# Mutational analysis of an antibody Fv modelled against a GIY-YIG domain protein

The target was a GIY-YIG domain-containing protein from Candidatus Yanofskybacteria.

Target sequence: MYFVYIIQYSETKQIYIGSTNNLRHRLIEHNSHNTKSTHRTSGEWSLRYAEIYIDKQNALDREYKLKYHGSAKQKLLKRIEKSLL

Starting Fv, numbered sequentially along each chain: VH: QVQLVQSGGEVKKPGASVKVSCKASGYTFTDVHISWVRQAPGQGLEWMGWIELHKKVRKYAQKVQGRVSMTIDTHTSTANMELRSLRSDDTAVYYCAKIEIVDSLYGWYIKEIVWGQGTTVTVSS VL: DVVMTQSPLSLPVTLGQPASISCRSSQSLDYSGSYSGLSWFQQRPGQSPRRLIYKASTRDSGVPDRFSGSGSGTDFTLKISRVEAEDVGVYYCMQDYDVPLTFGGGTKVEIK

All structures and binding effects described here were computed, and none was measured.

## Trial 1. Heavy D31E and K55R

Heavy D31E and K55R left predicted binding essentially unchanged, and the starting design was kept. Heavy position 31 had no stable contact with either side chain. Heavy Arg55, unlike the lysine it replaced, formed a salt bridge with target Glu63, but it also lay near the positive charge of target Lys67. Attraction and repulsion may have cancelled.

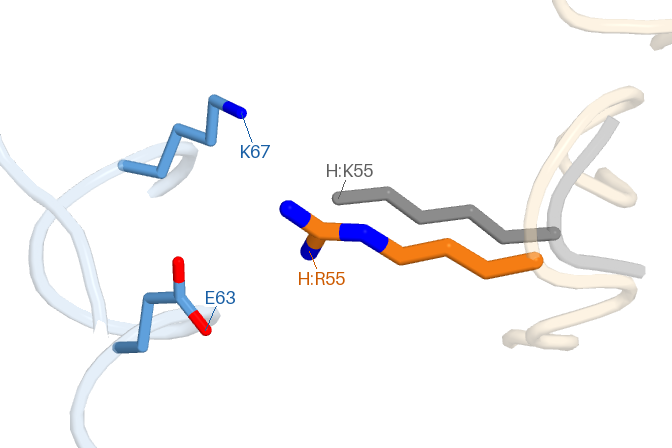
Heavy K55R beside target Glu63 and Lys67, with the old side chain in gray, the new one in orange and target residues in blue. Only one of the repeated predictions is pictured each time, with dashes for its possible hydrogen bonds; some don't hold up in repeat predictions, and the text doesn't count them.

## Trial 2. Heavy Y106E and light D98K

Combining heavy Y106E with light D98K gave a much poorer predicted binder, which was discarded. Light Asp98, in CDR-L3, had hydrogen-bonded to the backbone of target Gly70 and Ser71 and to the serine itself. Lysine engaged only target His69, plausibly because its amine cannot accept hydrogen bonds as a carboxylate does. Heavy Glu106 also lost the backbone bonds that tyrosine had made to target Lys73 and Gln74, so either mutation could have been responsible.

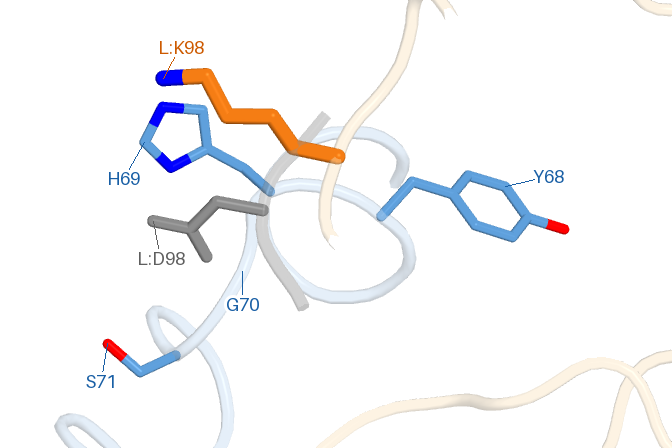
Light D98K with target Tyr68, His69, Gly70 and Ser71.

## Trial 3. Heavy L105G and Y106R

With heavy L105G and Y106R, the Fv was a better predicted binder and became the best design so far. In CDR-H3, heavy Leu105 had packed against target Gln14, whereas glycine bonded through its backbone to target Lys73. Heavy Arg106 kept a backbone bond to target Gln74 and added packing against target Ile15, while heavy Asp103 gained a salt bridge to target Lys73. The flexibility of glycine may have let the loop settle differently, although the two mutations were not separated.

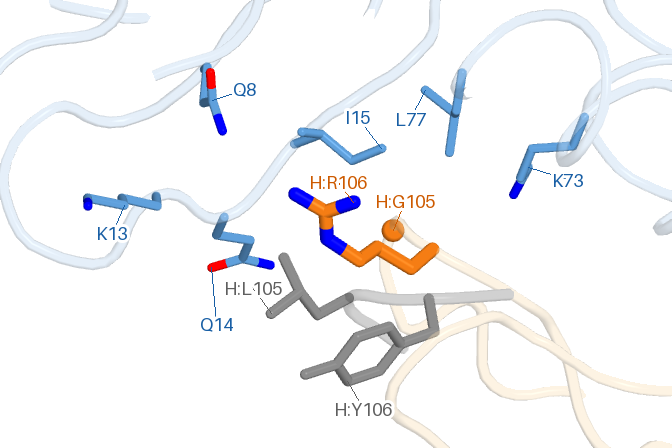
Heavy Y106R and L105G near target Gln14, Ile15 and Lys73.

## Trial 4. Heavy I101M and G105A, light Y31Q

A much poorer predicted binder resulted from heavy I101M and G105A with light Y31Q, and it was rejected. Previously, heavy Ile101 had packed against target Tyr68, heavy Gly105 had bonded to target Lys73, and light Tyr31 had covered target Gly70 and Gln74. The variant could not be placed reliably on the target, so its contacts offered no explanation.

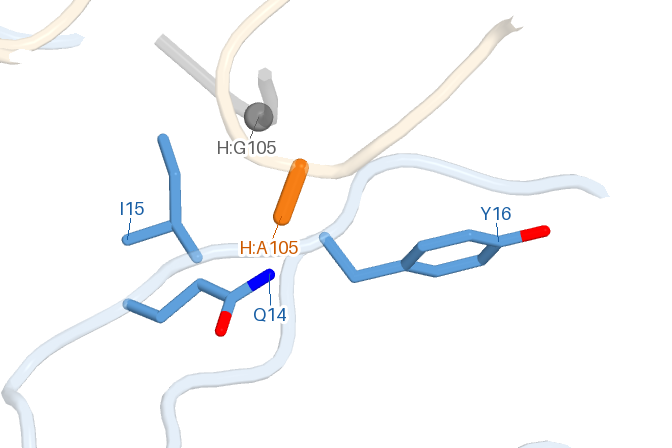
Heavy G105A with target Gln14, Ile15 and Tyr16.

## Trial 5. Light Y31F and Y97A

Light Y31F and Y97A made the Fv a far poorer predicted binder and were not retained. Light Ala97 preserved the main-chain bond to target Gly70 but lost tyrosine's packing against that residue and target Ser71. Light Phe31 still covered the glycine but no longer packed against target Gln74. Glycine leaves a helix surface exposed for a flat ring to rest on, so removing the light Tyr97 ring was a plausible cause.

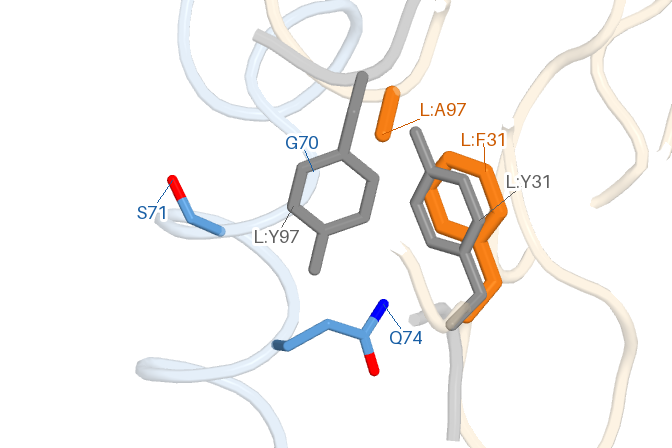
Light Y97A and Y31F against target Gly70, Ser71 and Gln74.

## Trial 6. Heavy I101F, light D30N and D98Y

The variant carrying heavy I101F with light D30N and D98Y was a much poorer predicted binder and was dropped. Light Asp30 had only grazed target Gln74, but heavy Ile101 had packed against target Tyr68, and light Asp98 had bonded to target Gly70 and Ser71. Bulky rings might have fitted poorly at the latter two positions, but no dependable model of the complex emerged to test this.

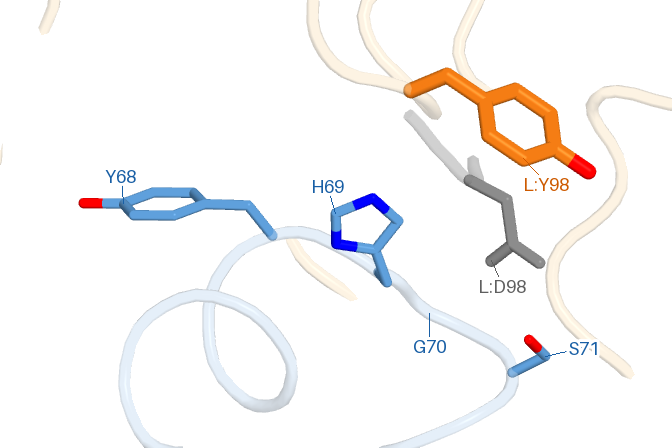
Light D98Y beside target Tyr68, His69, Gly70 and Ser71.

## Trial 7. Heavy V57I and S104V, light Y31N

Heavy V57I and S104V with light Y31N produced a comparable predicted binder, leaving the trial 3 design in place. Heavy Ile57 packed against target Tyr64 as valine had. Light Asn31 gave up the ring's packing on target Gly70 and Gln74, and heavy Asp103 lost its salt bridge. New hydrogen bonds, from the heavy Val104 backbone to target Gln14 and from light Ser32 to target Gln74, may have compensated.

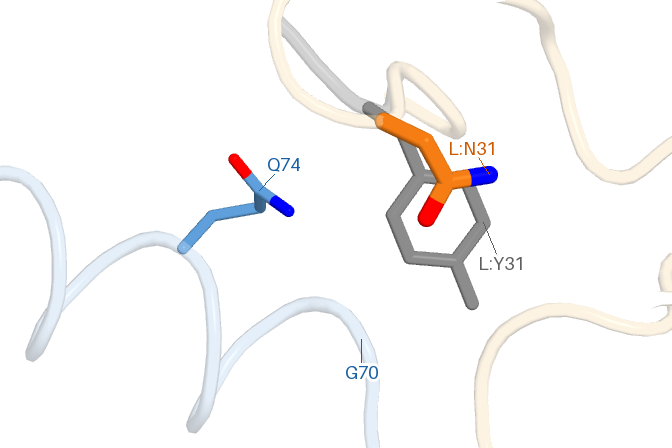
Light Y31N next to target Gly70 and Gln74.

## Trial 8. Heavy D103Q and light V99M

Heavy D103Q and light V99M yielded a better predicted binder, and both were carried forward. Heavy Gln103 exchanged the salt bridge to target Lys73 for packing against target Lys67 and a hydrogen bond to its backbone. Light Met99 kept valine's main-chain bond and packing with target Tyr68, and now packed against target His69 instead of bonding to it. Heavy Trp108 also gained a bond to the target Tyr68 backbone. Together, the longer, neutral side chains appeared to fit this helical surface more closely.

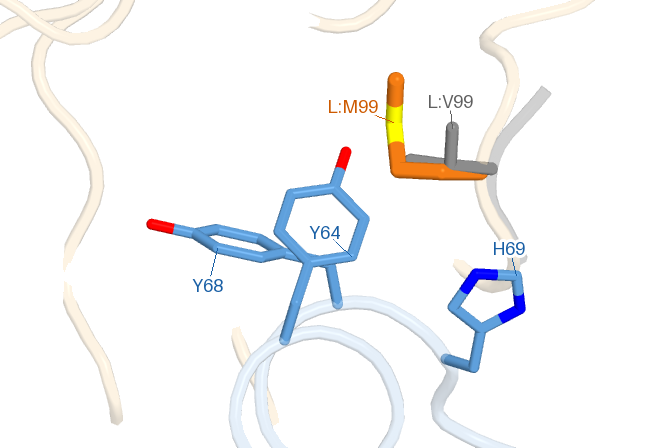
Light V99M with target Tyr64, Tyr68 and His69.

## Trial 9. Heavy G105I and light M99V

Introducing heavy G105I with the reversion light M99V gave a poorer predicted binder than the trial 8 design, which was kept. Heavy Ile105 lost glycine's backbone bond to target Lys73 and only brushed target Gln8, Ile15, Leu77 and Leu84. Light Val99 packed against target Tyr64 in place of His69, and light Asp98 lost a bond to target Ser71. The isoleucine seemingly gained too little packing in this setting to offset these losses.

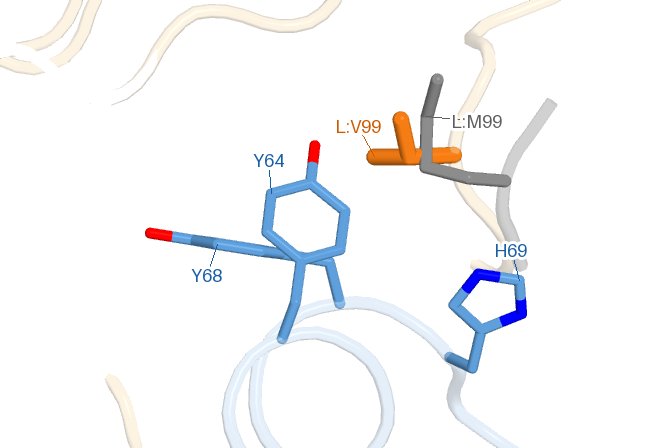
Light M99V with target Tyr64, Tyr68 and His69.

## Trial 10. Heavy S104D, G105I and R106Y

Heavy S104D, G105I and R106Y together made a better predicted binder, which became the best design so far. Heavy Ile105 now packed against target Lys13 and Leu84 and formed a main-chain bond with that lysine. Heavy Asp104 made a backbone bond to target Lys73, where serine had made no lasting contact, while heavy Tyr106 was as peripheral as the arginine before it. Heavy Gln103 gained a main-chain bond to target Ile15, and heavy Glu52 a salt bridge to target Lys67. The contrast with trial 9 suggested that the value of isoleucine depended on its neighbours, on light Met99, or on both.

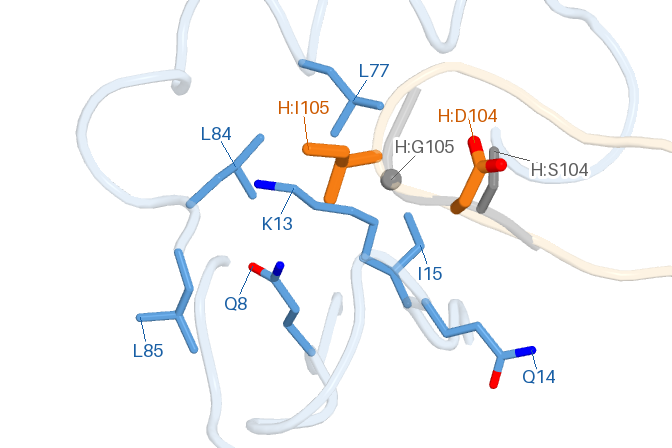
Heavy G105I and S104D near target Lys13, Ile15 and Leu84, with the old binder superimposed on the new pose.

## Trial 11. Heavy I105P and W108S

Heavy I105P and W108S led to a far poorer predicted binder and were set aside. Proline, which has no backbone NH, lost the main-chain bond to target Lys13 and packed against target Ile15 instead of Lys13 and Leu84. Heavy Trp108 had lain against target Lys67 and Tyr68 and bonded to the tyrosine backbone, whereas serine scarcely reached the target. Both losses may have loosened CDR-H3.

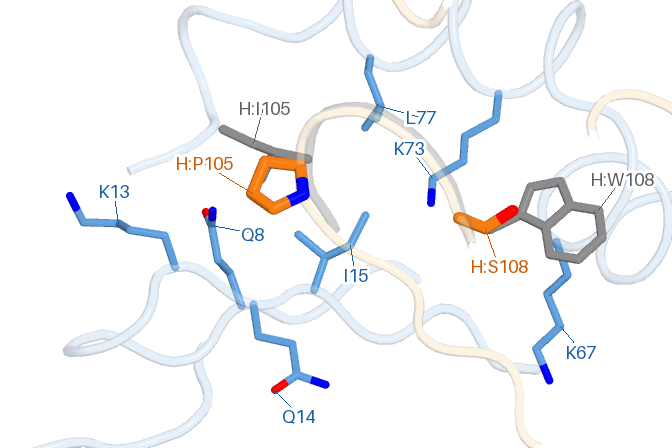
Heavy I105P and W108S near target Lys13, Ile15, Lys67 and Lys73.

## Trial 12. Heavy D104Y and light Y97E

With heavy D104Y and light Y97E, the design was a much poorer predicted binder and was not kept. Light Glu97 retained only the main-chain bond to target Gly70, losing tyrosine's packing and its hydrogen bond to target Gln74. Heavy Tyr104 preserved the backbone bond to target Lys73, but the main-chain pairing of CDR-H3 with target Lys13 and Ile15 disappeared. The result again suggested a role for packing at light position 97, though the heavy loop was disturbed too.

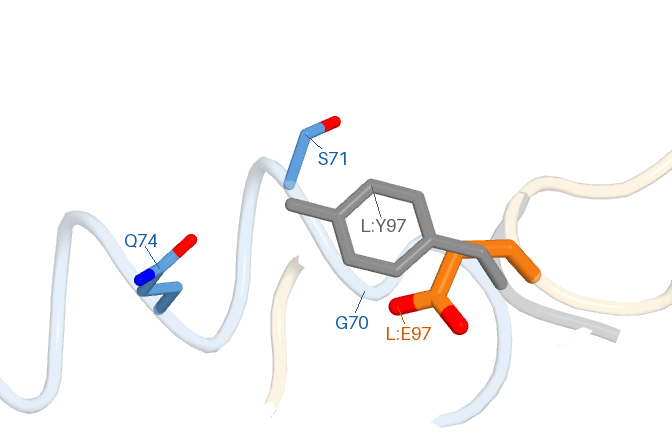
Light Y97E against target Gly70, Ser71 and Gln74.

## Trial 13. Heavy D104G and light Y97F

The pair heavy D104G and light Y97F gave a poorer predicted binder and was rejected. Light Phe97 kept the packing on target Gly70 and Ser71 but, lacking a hydroxyl, made no bond to target Gln74. Heavy Gly104 lost its backbone bond to target Lys73, and heavy Gln103 lost its bonds to target Ile15 and Lys73. The preserved ring may explain why the decline was smaller than in trial 12.

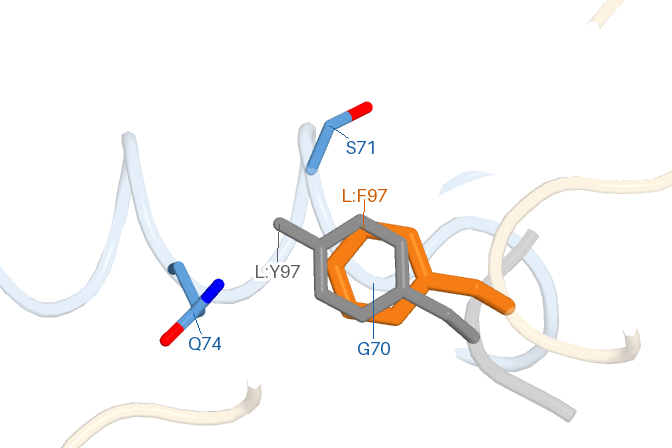
Light Y97F against target Gly70, Ser71 and Gln74.

## Trial 14. Heavy H33G and I101G

A poorer predicted binder came from heavy H33G and I101G, and neither was retained. Both original side chains had packed against target Tyr68, with the histidine also hydrogen-bonding to it, and neither glycine made a stable contact. Opening the pocket around this ring probably contributed, as may the accompanying loss of main-chain bonds to target Lys13 and Ile15.

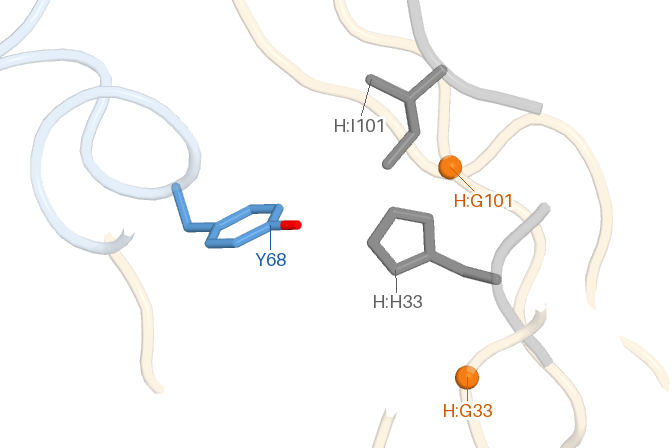
Heavy H33G and I101G around target Tyr68.

## Trial 15. Light Y97R and M99L

Light Y97R and M99L made a poorer predicted binder, so the trial 10 design stood. Light Arg97 reproduced tyrosine's contacts with target Gly70, Ser71 and Gln74. Light Leu99, like valine in trial 9, packed against target Tyr64 and Tyr68 but not His69. Unbranched methionine may have reached the histidine more easily, although such similar contacts did not fully explain the decline.

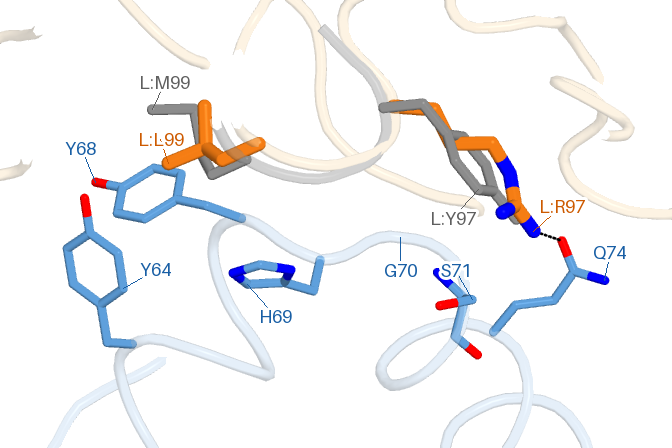
Light Y97R and M99L along target Tyr64, Tyr68, His69, Gly70, Ser71 and Gln74.

## Trial 16. Heavy D104M and W108D

Heavy D104M with W108D produced a far poorer predicted binder, which was discarded. Heavy Met104 traded the backbone bond to target Lys73 for packing against target Lys13 and Gln14. Heavy Asp108 formed a salt bridge with target Lys73 but lost tryptophan's contacts with target Lys67 and Tyr68, and packing by heavy Ile101 and Gln103 disappeared as well. A charge pair apparently could not replace this packed cluster.

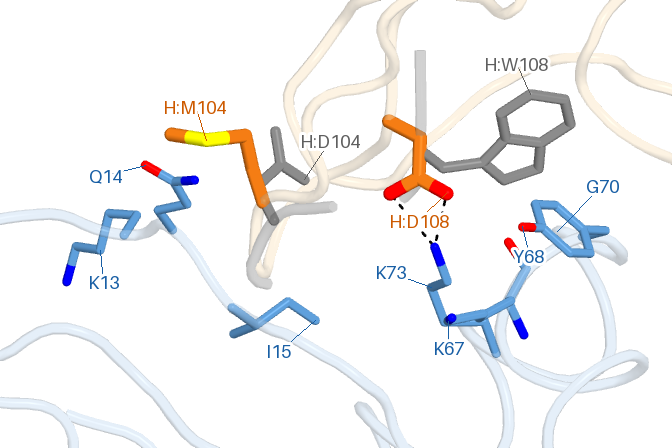
Heavy D104M and W108D near target Lys13, Gln14, Lys67, Tyr68 and Lys73.

## Trial 17. Heavy H33M and I105Y

After heavy H33M and I105Y, the Fv was neither a better nor a poorer predicted binder, and the mutations were not adopted. Heavy Met33 made only marginal contact with target Tyr68, losing histidine's hydrogen bond. Heavy Tyr105 left target Lys13 and Leu84, packing instead against target Ile15 and bonding through its backbone to target Gln14 and Lys73. Salt bridges also shifted, and the gains and losses appeared to balance.

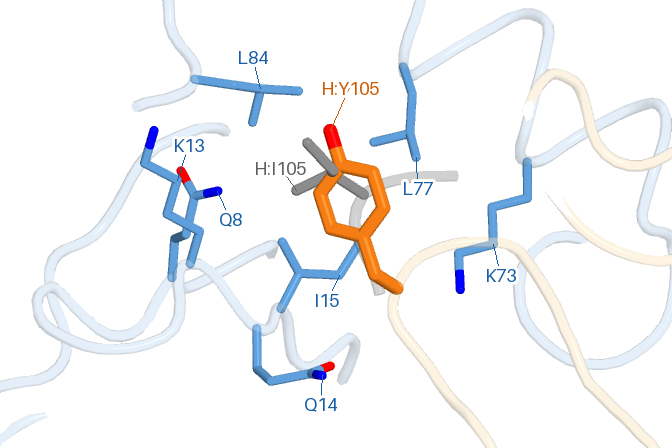
Heavy I105Y among target Lys13, Gln14, Ile15, Lys73 and Leu84.

## The final design and the preferences of the target

The trial 10 design was the best overall and a far better predicted binder than the starting Fv, with a confidently modelled interface. It differed from the start by heavy D103Q, S104D and L105I and light V99M.

Final sequence: VH: QVQLVQSGGEVKKPGASVKVSCKASGYTFTDVHISWVRQAPGQGLEWMGWIELHKKVRKYAQKVQGRVSMTIDTHTSTANMELRSLRSDDTAVYYCAKIEIVQDIYGWYIKEIVWGQGTTVTVSS VL: DVVMTQSPLSLPVTLGQPASISCRSSQSLDYSGSYSGLSWFQQRPGQSPRRLIYKASTRDSGVPDRFSGSGSGTDFTLKISRVEAEDVGVYYCMQDYDMPLTFGGGTKVEIK

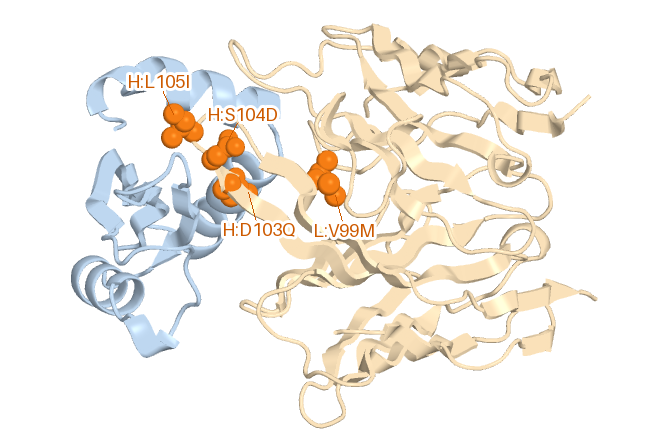
The final complex, with the target in pale blue, the binder in pale orange and side chains that differ from the start as orange spheres.

Because mutations were always combined, individual preferences remained inferences. The predictions favored enclosing target Tyr68 with aromatic and nonpolar side chains, supplied by heavy Trp50, Ile101 and Trp108 and light Met99, while heavy His33 appeared more replaceable. At target His69, Gly70 and Ser71, they favored a tyrosine ring at light 97, a short hydrogen-bond acceptor at light 98 and a flexible methionine at light 99. In CDR-H3, they favored glutamine at heavy 103, aspartate at 104 and a sizeable hydrophobic residue at 105, a combination that paired the loop's main chain with target Lys13 and Ile15.

The predictions disfavored variants that put small or acidic residues at heavy 108 or light 97, replaced light Asp98 or heavy Ile101, or placed proline at heavy 105. New salt bridges did not rescue designs that had lost close packing and backbone hydrogen bonds.